Side-chain swaps in a nanobody against acyl carrier protein

The target is acyl carrier protein from Bacillota: MDLIFNKLKKILAEVIYADPEDITPETELAPDWGIDAISTAKLIIECENHFKITIHDEDVHTFKTLKNLADYIEEKKSVD

The starting nanobody, numbered sequentially along its chain, is: QVQLQESGGGLVQAGGSLRLSCAVSGSNFRILLMDWYRQAPGKQRELVASLFFGVTITYADSVKGRFTITRDNAKNTVYLQMNSLKPEDTAVYYCHALVRPNSDTPPIEEYWGQGTQVTVSS

The predicted pose of the binder on its target:
Amino acid sequence: MDLIFNKLKKILAEVIYADPEDITPETELAPDWGIDAISTAKLIIECENHFKITIHDEDVHTFKTLKNLADYIEEKKSVD
Amino acid sequence: QVQLQESGGGLVQAGGSLRLSCAVSGSNFRILLMDWYRQAPGKQRELVASLFFGVTITYADSVKGRFTITRDNAKNTVYLQMNSLKPEDTAVYYCHALVRPNSDTPPIEEYWGQGTQVTVSS
Repeated sequence: MDLIFNKLKKILAEVIYADPEDITPETELAPDWGIDAISTAKLIIECENHFKITIHDEDVHTFKTLKNLADYIEEKKSVD
Repeated sequence: QVQLQESGGGLVQAGGSLRLSCAVSGSNFRILLMDWYRQAPGKQRELVASLFFGVTITYADSVKGRFTITRDNAKNTVYLQMNSLKPEDTAVYYCHALVRPNSDTPPIEEYWGQGTQVTVSS
């Protein structure tokens, strides 16, 4: 869990050109005009590539925060 | 190669309605984002409506309650239903898509349509 979040933090920081130390589990994801929708899409695709999982389009609405995405990835890795 | 084709623009009186379409053609891709933008003369291009991964919808405040974005999954086509149109809605409307080609490690690709003119007369 901590390893997944630390990786997500680094990926997101690189995508949005931010300091990883400024990213928290409560960091909000697009498309609510917070983090830009293109950046959130990049984050999702990089997560599929890095963790070797499939993120289903219909589940994307549950990714309101970075923690929500981290929890999803942990669940997918434990089953797959 | 992916291509976007907008249609449905035109001239309409204030209070009227139009329905824009954006058809995505091509093969072997996954659509991550489909948006509508608009640009009025002398203004910056602005986001109007966004459909993220086919499930999450966002609207600009200026169009909430009047515009509706929908998708026909079978046709890879997105629609913008524009009701209660105002002269301020006059602009060129652009379809925008973010896609992932179907390959081992594809980059995300960004495509724009050529635009369709919407003119709302007072």

All structures and binding outcomes here are predictions from modelled complexes, not measurements.

If the binder's Phe53, in CDR2, were swapped to Ile, binding would probably be severely compromised. In the starting design, our first template, the ring lies against target Ala41, Ile44, Asp57 and Val60, whereas the variant cannot be placed reliably on the target. Ile keeps the hydrophobicity, so the site may also need the reach or flat face of the ring.

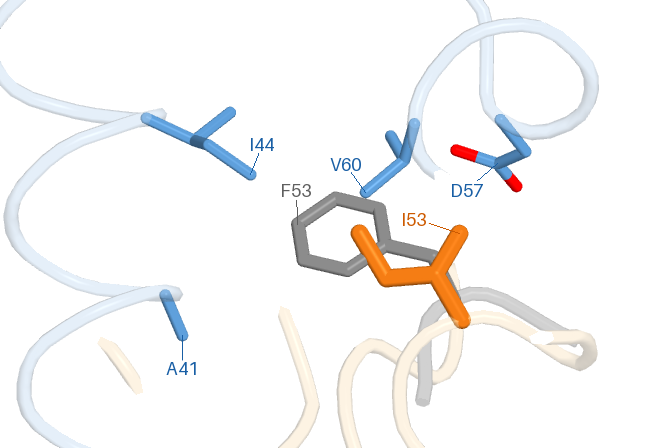
Phe53 to Ile, with the old side chain gray, the new one orange, and target Ala41, Ile44, Asp57 and Val60 blue. In every panel, a dashed line is a polar contact in that particular model; a bond that most other predictions lack is treated as absent in the text.

The binder is next modified through Phe53 to Lys, and its predicted affinity falls steeply. Lys could in principle pair with target Asp57, but no convincing complex emerges. A flexible, charged chain is probably a poor cover for the nonpolar Ala41, Ile44 and Val60, and the template keeps Phe.

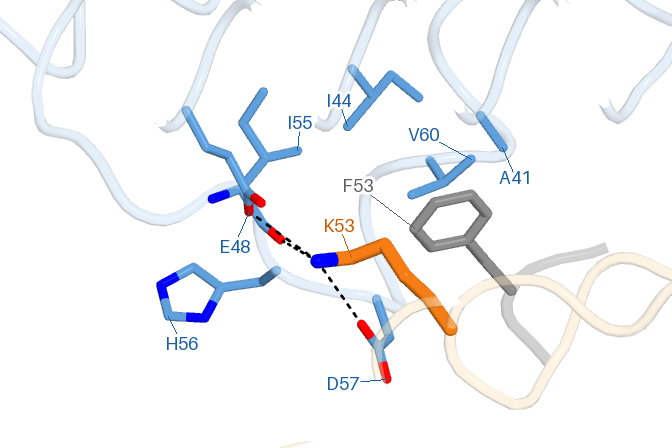
Phe53 to Lys among target residues including Ile44, Glu48, Asp57 and Val60.

Binding-wise, the variant with Leu32 to Val, Phe52 to Val, Val55 to Leu and Leu98 to Ile is predicted to be badly impaired. In the template, Leu32 of CDR1 rests on target Ala41 and Ile45, and Phe52 of CDR2 spreads over target Pro31, Ala37, Thr40, Ala41, Ile44 and Val60. Val55 meets target Val60 and His61, and Leu98 of CDR3 meets target Ile38. Every replacement is hydrophobic, yet the binding mode becomes uncertain. Shape appears to matter, though no single swap can be blamed.

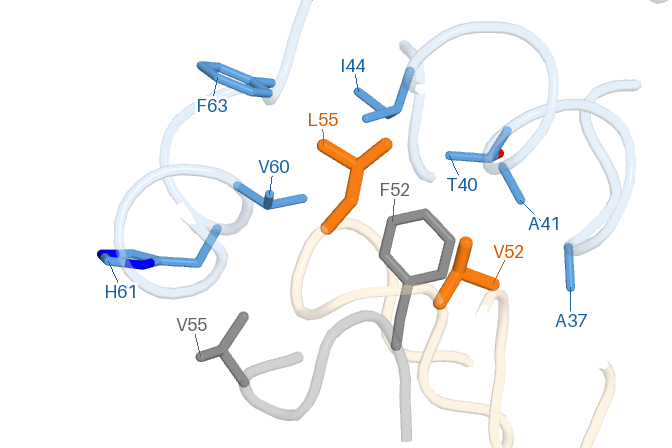
Phe52 to Val and Val55 to Leu, with target residues including Ala37, Thr40, Ile44, Val60 and His61.

If Leu98 to Met were made alone, binding would probably be weakened. Leu sits against target Ile38, and with Met the model no longer settles on an arrangement. The branched tip of Leu may fit there better than a longer, more mobile chain, and it stays in the template.

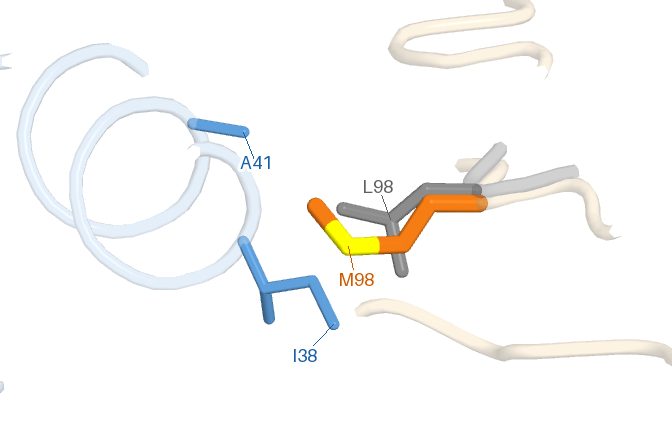
Leu98 to Met beside target Ile38 and Ala41.

With Arg30 to Phe, Leu32 to Ser, Phe52 to Gly and Phe53 to Val, the binder's computed affinity drops sharply. Arg30, in CDR1, forms salt bridges with target Glu48 and Asp57 and a hydrogen bond to the backbone of target Ile55, none of which a Phe side chain can make. The other swaps strip away much of the nonpolar surface facing target Ala41 and its neighbours. No dependable complex is found, plausibly because polar and hydrophobic anchors go together.

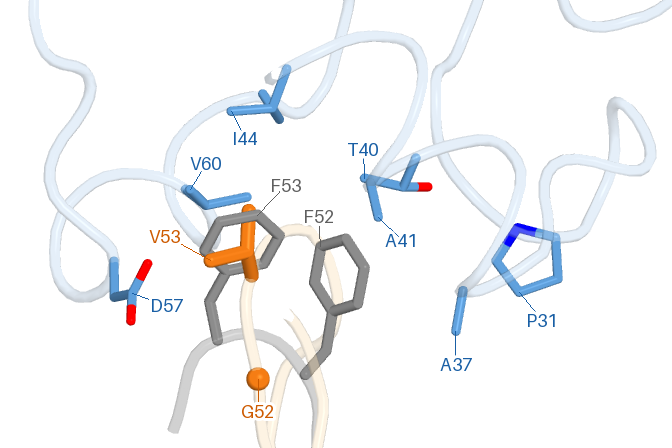
Phe53 to Val and Phe52 to Gly, with target residues including Ala37, Ala41, Ile44 and Val60.

In binding terms, the Arg30 to Met variant is expected to be greatly impaired. Met offers a long side chain without the charge or hydrogen-bond donors that engage target Glu48, Asp57 and Ile55, and the binder's placement becomes unreliable. This points to the guanidinium group as an important part of Arg30. The starting design remains the template.

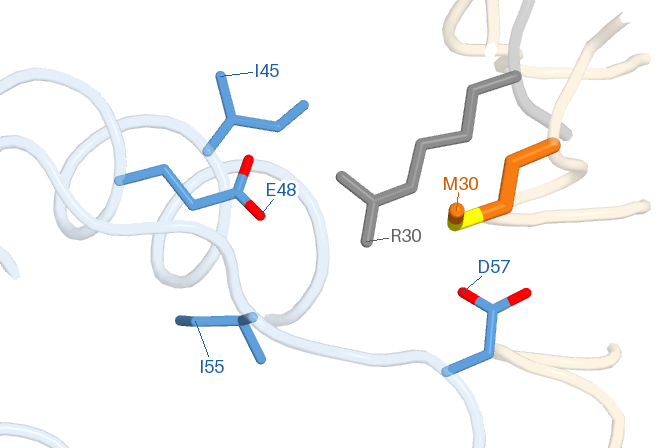
Arg30 to Met near target Ile45, Glu48, Ile55 and Asp57.

If Arg100 in CDR3 were swapped to Gln, binding would probably be improved. Arg lies along target Ile45, forms a salt bridge with Glu48 and hydrogen-bonds to Asn49, while Gln retains only the Ile45 contact. The contacts therefore do not explain the gain. One possibility is that binder Arg100 and Arg30 crowd like charges around target Glu48. The Gln100 variant becomes the template.

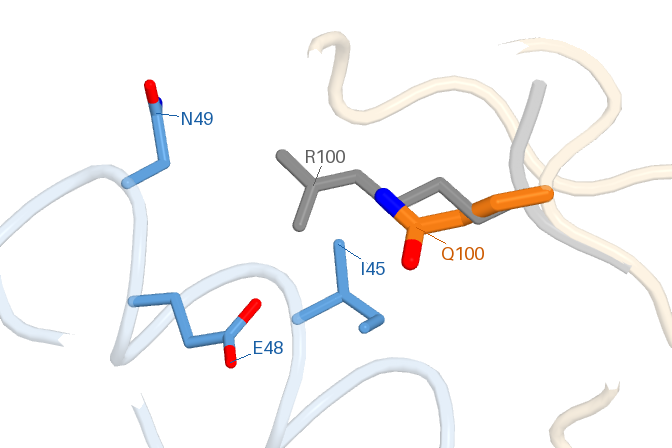
Arg100 to Gln beside target Ile45, Glu48 and Asn49.

This template is modified through Arg30 to Lys, and its predicted affinity falls. Lys preserves the salt bridge to target Asp57 but loses Glu48 and the backbone of Ile55. Charge alone seems to do only part of the job, since a single amino group cannot span partners as the broad guanidinium can. Arg30 is retained.

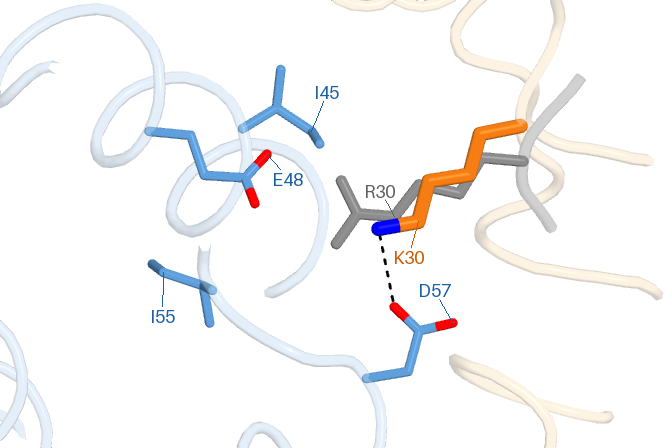
Arg30 to Lys near target Ile45, Glu48, Ile55 and Asp57.

Binding-wise, the variant with Ile31 to Val, Leu33 to Asp, Phe52 to Val and Leu98 to Tyr is modelled as far poorer. Binder Ile31 only grazes target Asp57, but Leu33 covers target Ala37, Phe52 the patch around Thr40 and Ile44, and Leu98 sits on Ile38. The variant has no trustworthy bound structure. A charge against a nonpolar surface, a lost ring or added bulk could each be responsible.

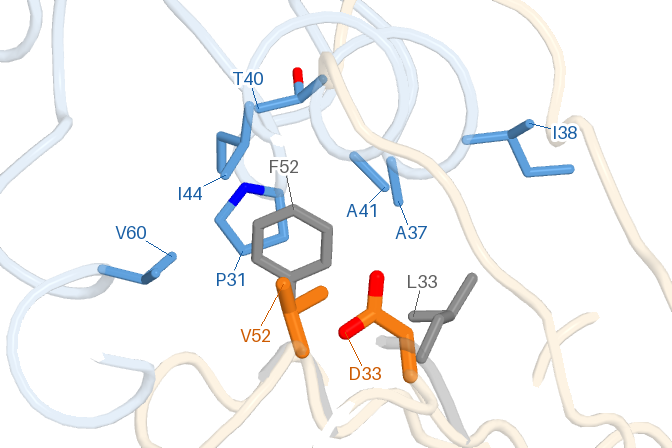
Phe52 to Val and Leu33 to Asp, overlaid on the template's pose, with target residues including Ala37, Ile38, Thr40 and Ile44.

If Asn28 to Gly, Asp104 to Arg, Pro107 to Glu and Ile108 to Ser were made together, binding would probably be improved. Position 28 in CDR1 makes no lasting contact either way. In CDR3, Arg104 and Glu107 newly brush target Asn49 and Ile45 respectively, while Ser108 only skims target Lys42 and Ile45, where Ile was packed. Meanwhile the binder's unchanged Pro106 comes to rest on target Ile45 and Glu46. The loop may be reseating itself, though I cannot credit any one swap from this variant. All four enter the template.

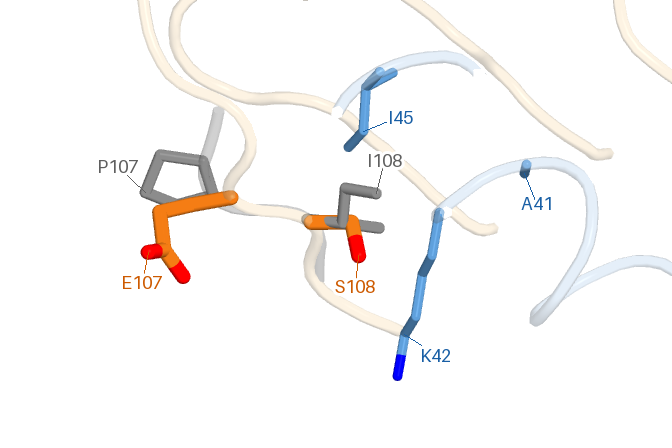
Ile108 to Ser and Pro107 to Glu beside target Ala41, Lys42 and Ile45.

The binder then takes Arg30 to Asn, Ile31 to Phe, Leu32 to Asn and Glu110 to Pro, and its predicted affinity plunges. Ile31 and Glu110 have only glancing contacts, with target Asp57 and Ile38 respectively. The likelier trouble is losing the Arg30 salt bridges and the Leu32 packing, although proline could also distort CDR3. With the complex poorly defined, these causes cannot be separated.

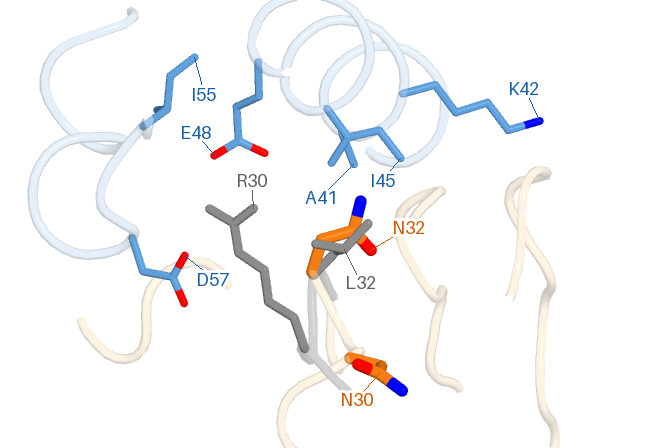
Arg30 to Asn and Leu32 to Asn, overlaid on the template's pose, with target residues including Ala41, Ile45, Glu48 and Asp57.

As for binding, the variant with Met34 to Val, Thr56 to Val, Pro101 to Val and Ser103 to Leu is predicted to be improved. Thr56 in CDR2 lightly touches target Pro31 and His61, whereas Val, with a methyl in place of the hydroxyl, sits properly against His61. Binder Val55 gives up a contact with target Glu58. Positions 34, 101 and 103 have no persistent target contact before or after, but they could shape CDR1 and CDR3, so Val56 is only the most visible candidate. All four swaps are carried forward.

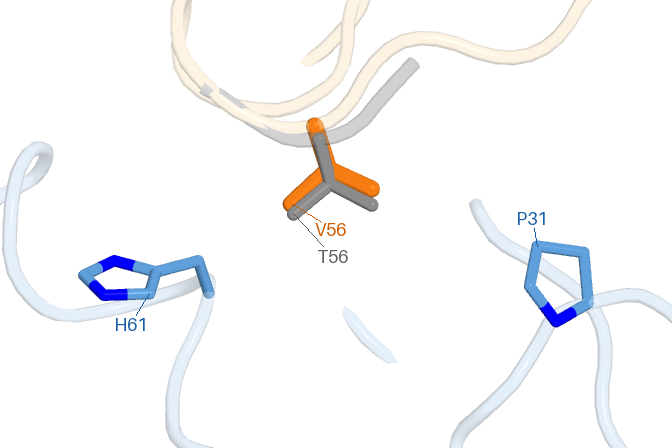
Thr56 to Val beside target Pro31 and His61.

If Leu32 to Asn were made by itself, binding would probably be heavily compromised. Leu covers target Ala41 and Ile45, whose side chains offer an amide no hydrogen-bond partner. The variant finds no reliable seat, which suggests that this spot needs nonpolar packing.

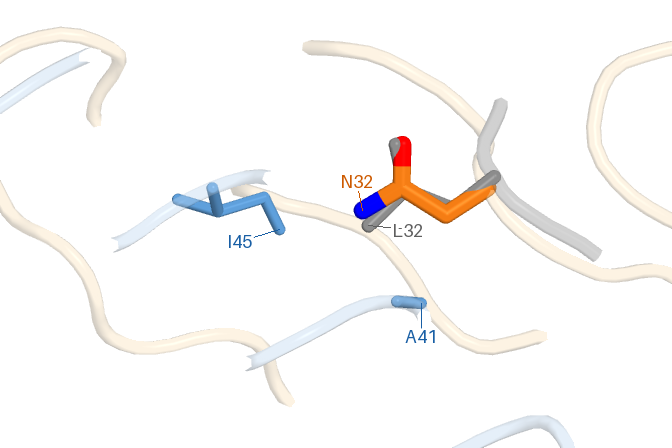
Leu32 to Asn beside target Ala41 and Ile45.

The swap Ser108 to Ile restores the starting residue, and computed affinity falls. Ile again packs against target Lys42 and Ile45, which Ser scarcely reaches, so the added contact does not account for the result. A small polar residue may better suit the conformation of this CDR3. The template keeps Ser108.

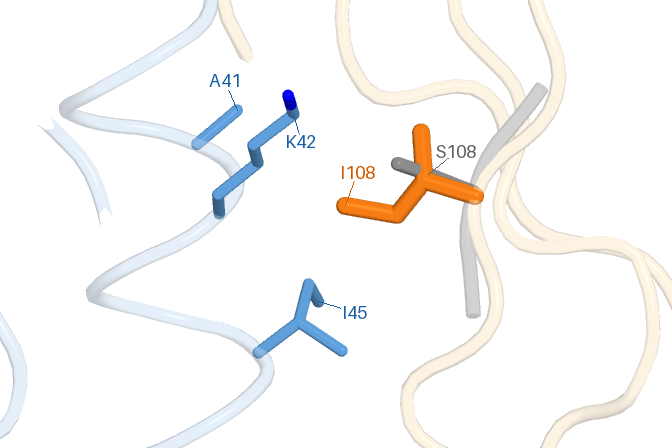
Ser108 to Ile beside target Ala41, Lys42 and Ile45.

Binding-wise, the Leu32 to Val variant is predicted to be severely impaired. Val still meets target Ala41 and Ile45, so the contacts alone do not explain so large a loss. Being shorter and branched nearer the backbone, it may fill the space less well or strain CDR1. Leu32 stays.

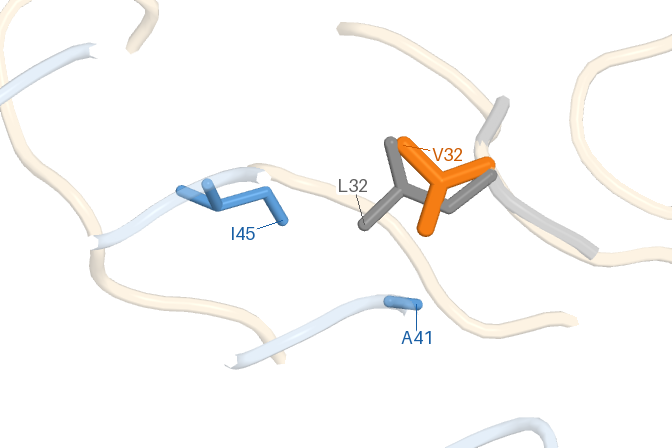
Leu32 to Val beside target Ala41 and Ile45.

If Leu32 to Trp, Phe52 to Trp, Gln100 to Trp and Pro106 to Asn were combined, binding would probably be much worse. In the template these residues line the target's helical face from Ala37 to Asn49, with Pro106 against Ile45, Glu46 and Asn49. The variant yields no credible complex. The bulky indoles may overfill a close fit, and Asn lacks the rigid ring of proline, but their shares are unknown.

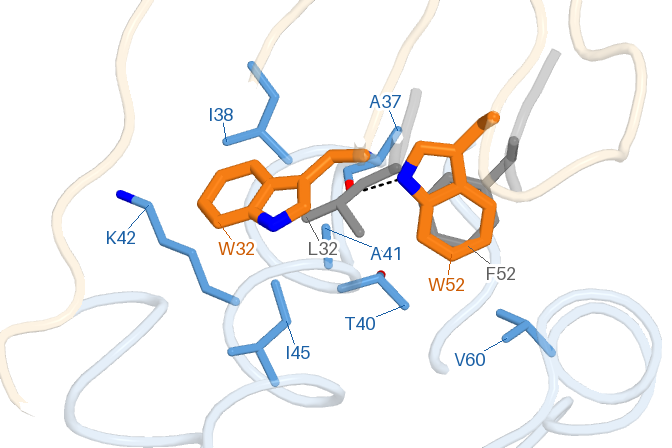
Phe52 to Trp and Leu32 to Trp, with target residues including Ala37, Thr40, Ala41, Ile45 and Val60.

The binder is altered through Arg30 to Leu, Leu32 to Asn, Pro106 to Arg and Glu107 to Ile, and its expected affinity falls a long way. The swaps remove the charge that pairs with target Glu48 and Asp57 and change the side chains around target Ile45, leaving the bound position in doubt. Leu32 to Asn is very damaging alone, so this says little about the two CDR3 swaps.

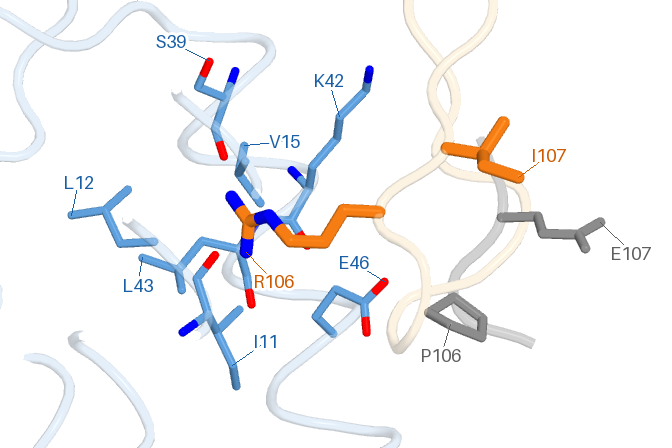
Pro106 to Arg and Glu107 to Ile, overlaid on the template's pose, with target residues including Ser39, Lys42, Leu43 and Glu46.

In binding terms, the variant with Val56 to Asn, Arg104 to Asp, Glu107 to Gly and Ser108 to Leu is modelled as greatly impaired. Asn56 merely brushes target Val60 and His61, and positions 104 and 107 lose their light contacts. Leu108 packs against target Lys42 and Ile45, while binder Pro106 loses target Glu46. This fits the idea that bulk at 108 unsettles the loop, although the looser contact at 56, or Asp104 near an acidic target, could also contribute.

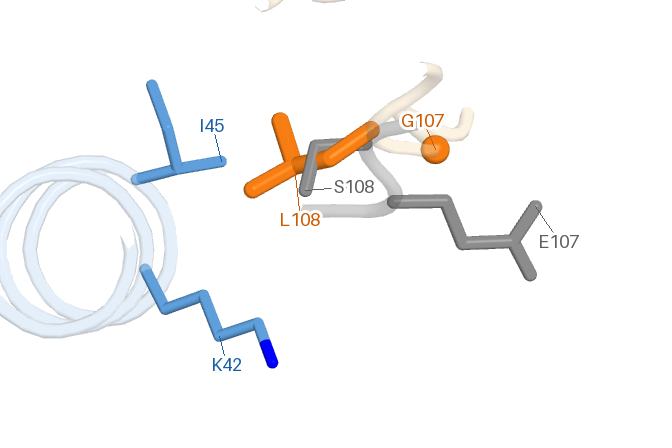
Ser108 to Leu and Glu107 to Gly beside target Lys42 and Ile45.

If Ile31 to Leu, Val56 to Leu, Arg104 to Ser and Pro106 to Ile were made, binding would probably be compromised. Leu31 grazes target Asp57, Leu56 reaches target Pro31 and Val60 as well as His61, and Ile106 keeps the partners of proline. Ser104 drops a faint contact with target Asn49. The contacts give no clear explanation, but losing the rigidity of Pro106 or the charge of Arg104 may matter. The template is unchanged.

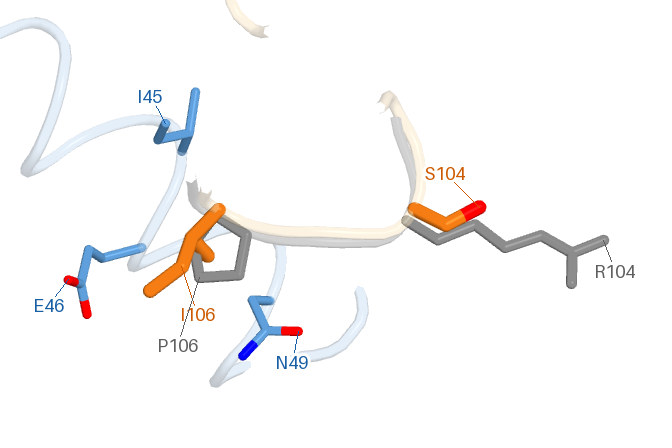
Pro106 to Ile and Arg104 to Ser beside target Ile45, Glu46 and Asn49.

The best design thus carries Asn28 to Gly, Met34 to Val, Thr56 to Val, Arg100 to Gln, Pro101 to Val, Ser103 to Leu, Asp104 to Arg, Pro107 to Glu and Ile108 to Ser. It is predicted to bind far better than the start, and its interface is confidently modelled.

Its sequence is: QVQLQESGGGLVQAGGSLRLSCAVSGSGFRILLVDWYRQAPGKQRELVASLFFGVVITYADSVKGRFTITRDNAKNTVYLQMNSLKPEDTAVYYCHALVQVNLRTPESEEYWGQGTQVTVSS

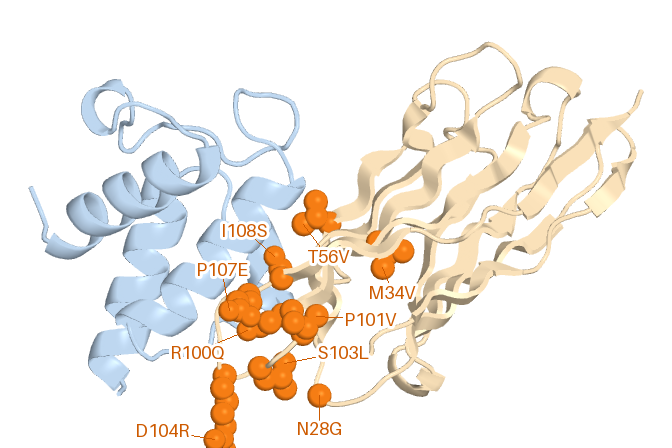
The final complex, with the target pale blue, the binder pale orange and the side chains that differ from the start as orange spheres.

Against this target, the predictions favor a closely fitted hydrophobic core beside a charged anchor. The binder's Leu32 covers target Ala41 and Ile45, Phe52 and Phe53 cover the patch around target Ala41, Ile44 and Val60, and Arg30 ties together target Glu48, Asp57 and the Ile55 backbone. Single swaps support Arg30, Leu32 and Phe53, as well as Leu98 on target Ile38. The case for Phe52, and for Leu33 on target Ala37, rests on contacts and combined swaps.

Around that core, the predictions favor modest side chains on the binder: neutral Gln at 100, small Ser at 108 and, less certainly, Val56 on target His61 and Pro106 on target Ile45, Glu46 and Asn49. They argue against shortening the core side chains or making them polar, against replacing Arg30 even with Lys, and against putting a large hydrophobic residue at 108 just to add contact.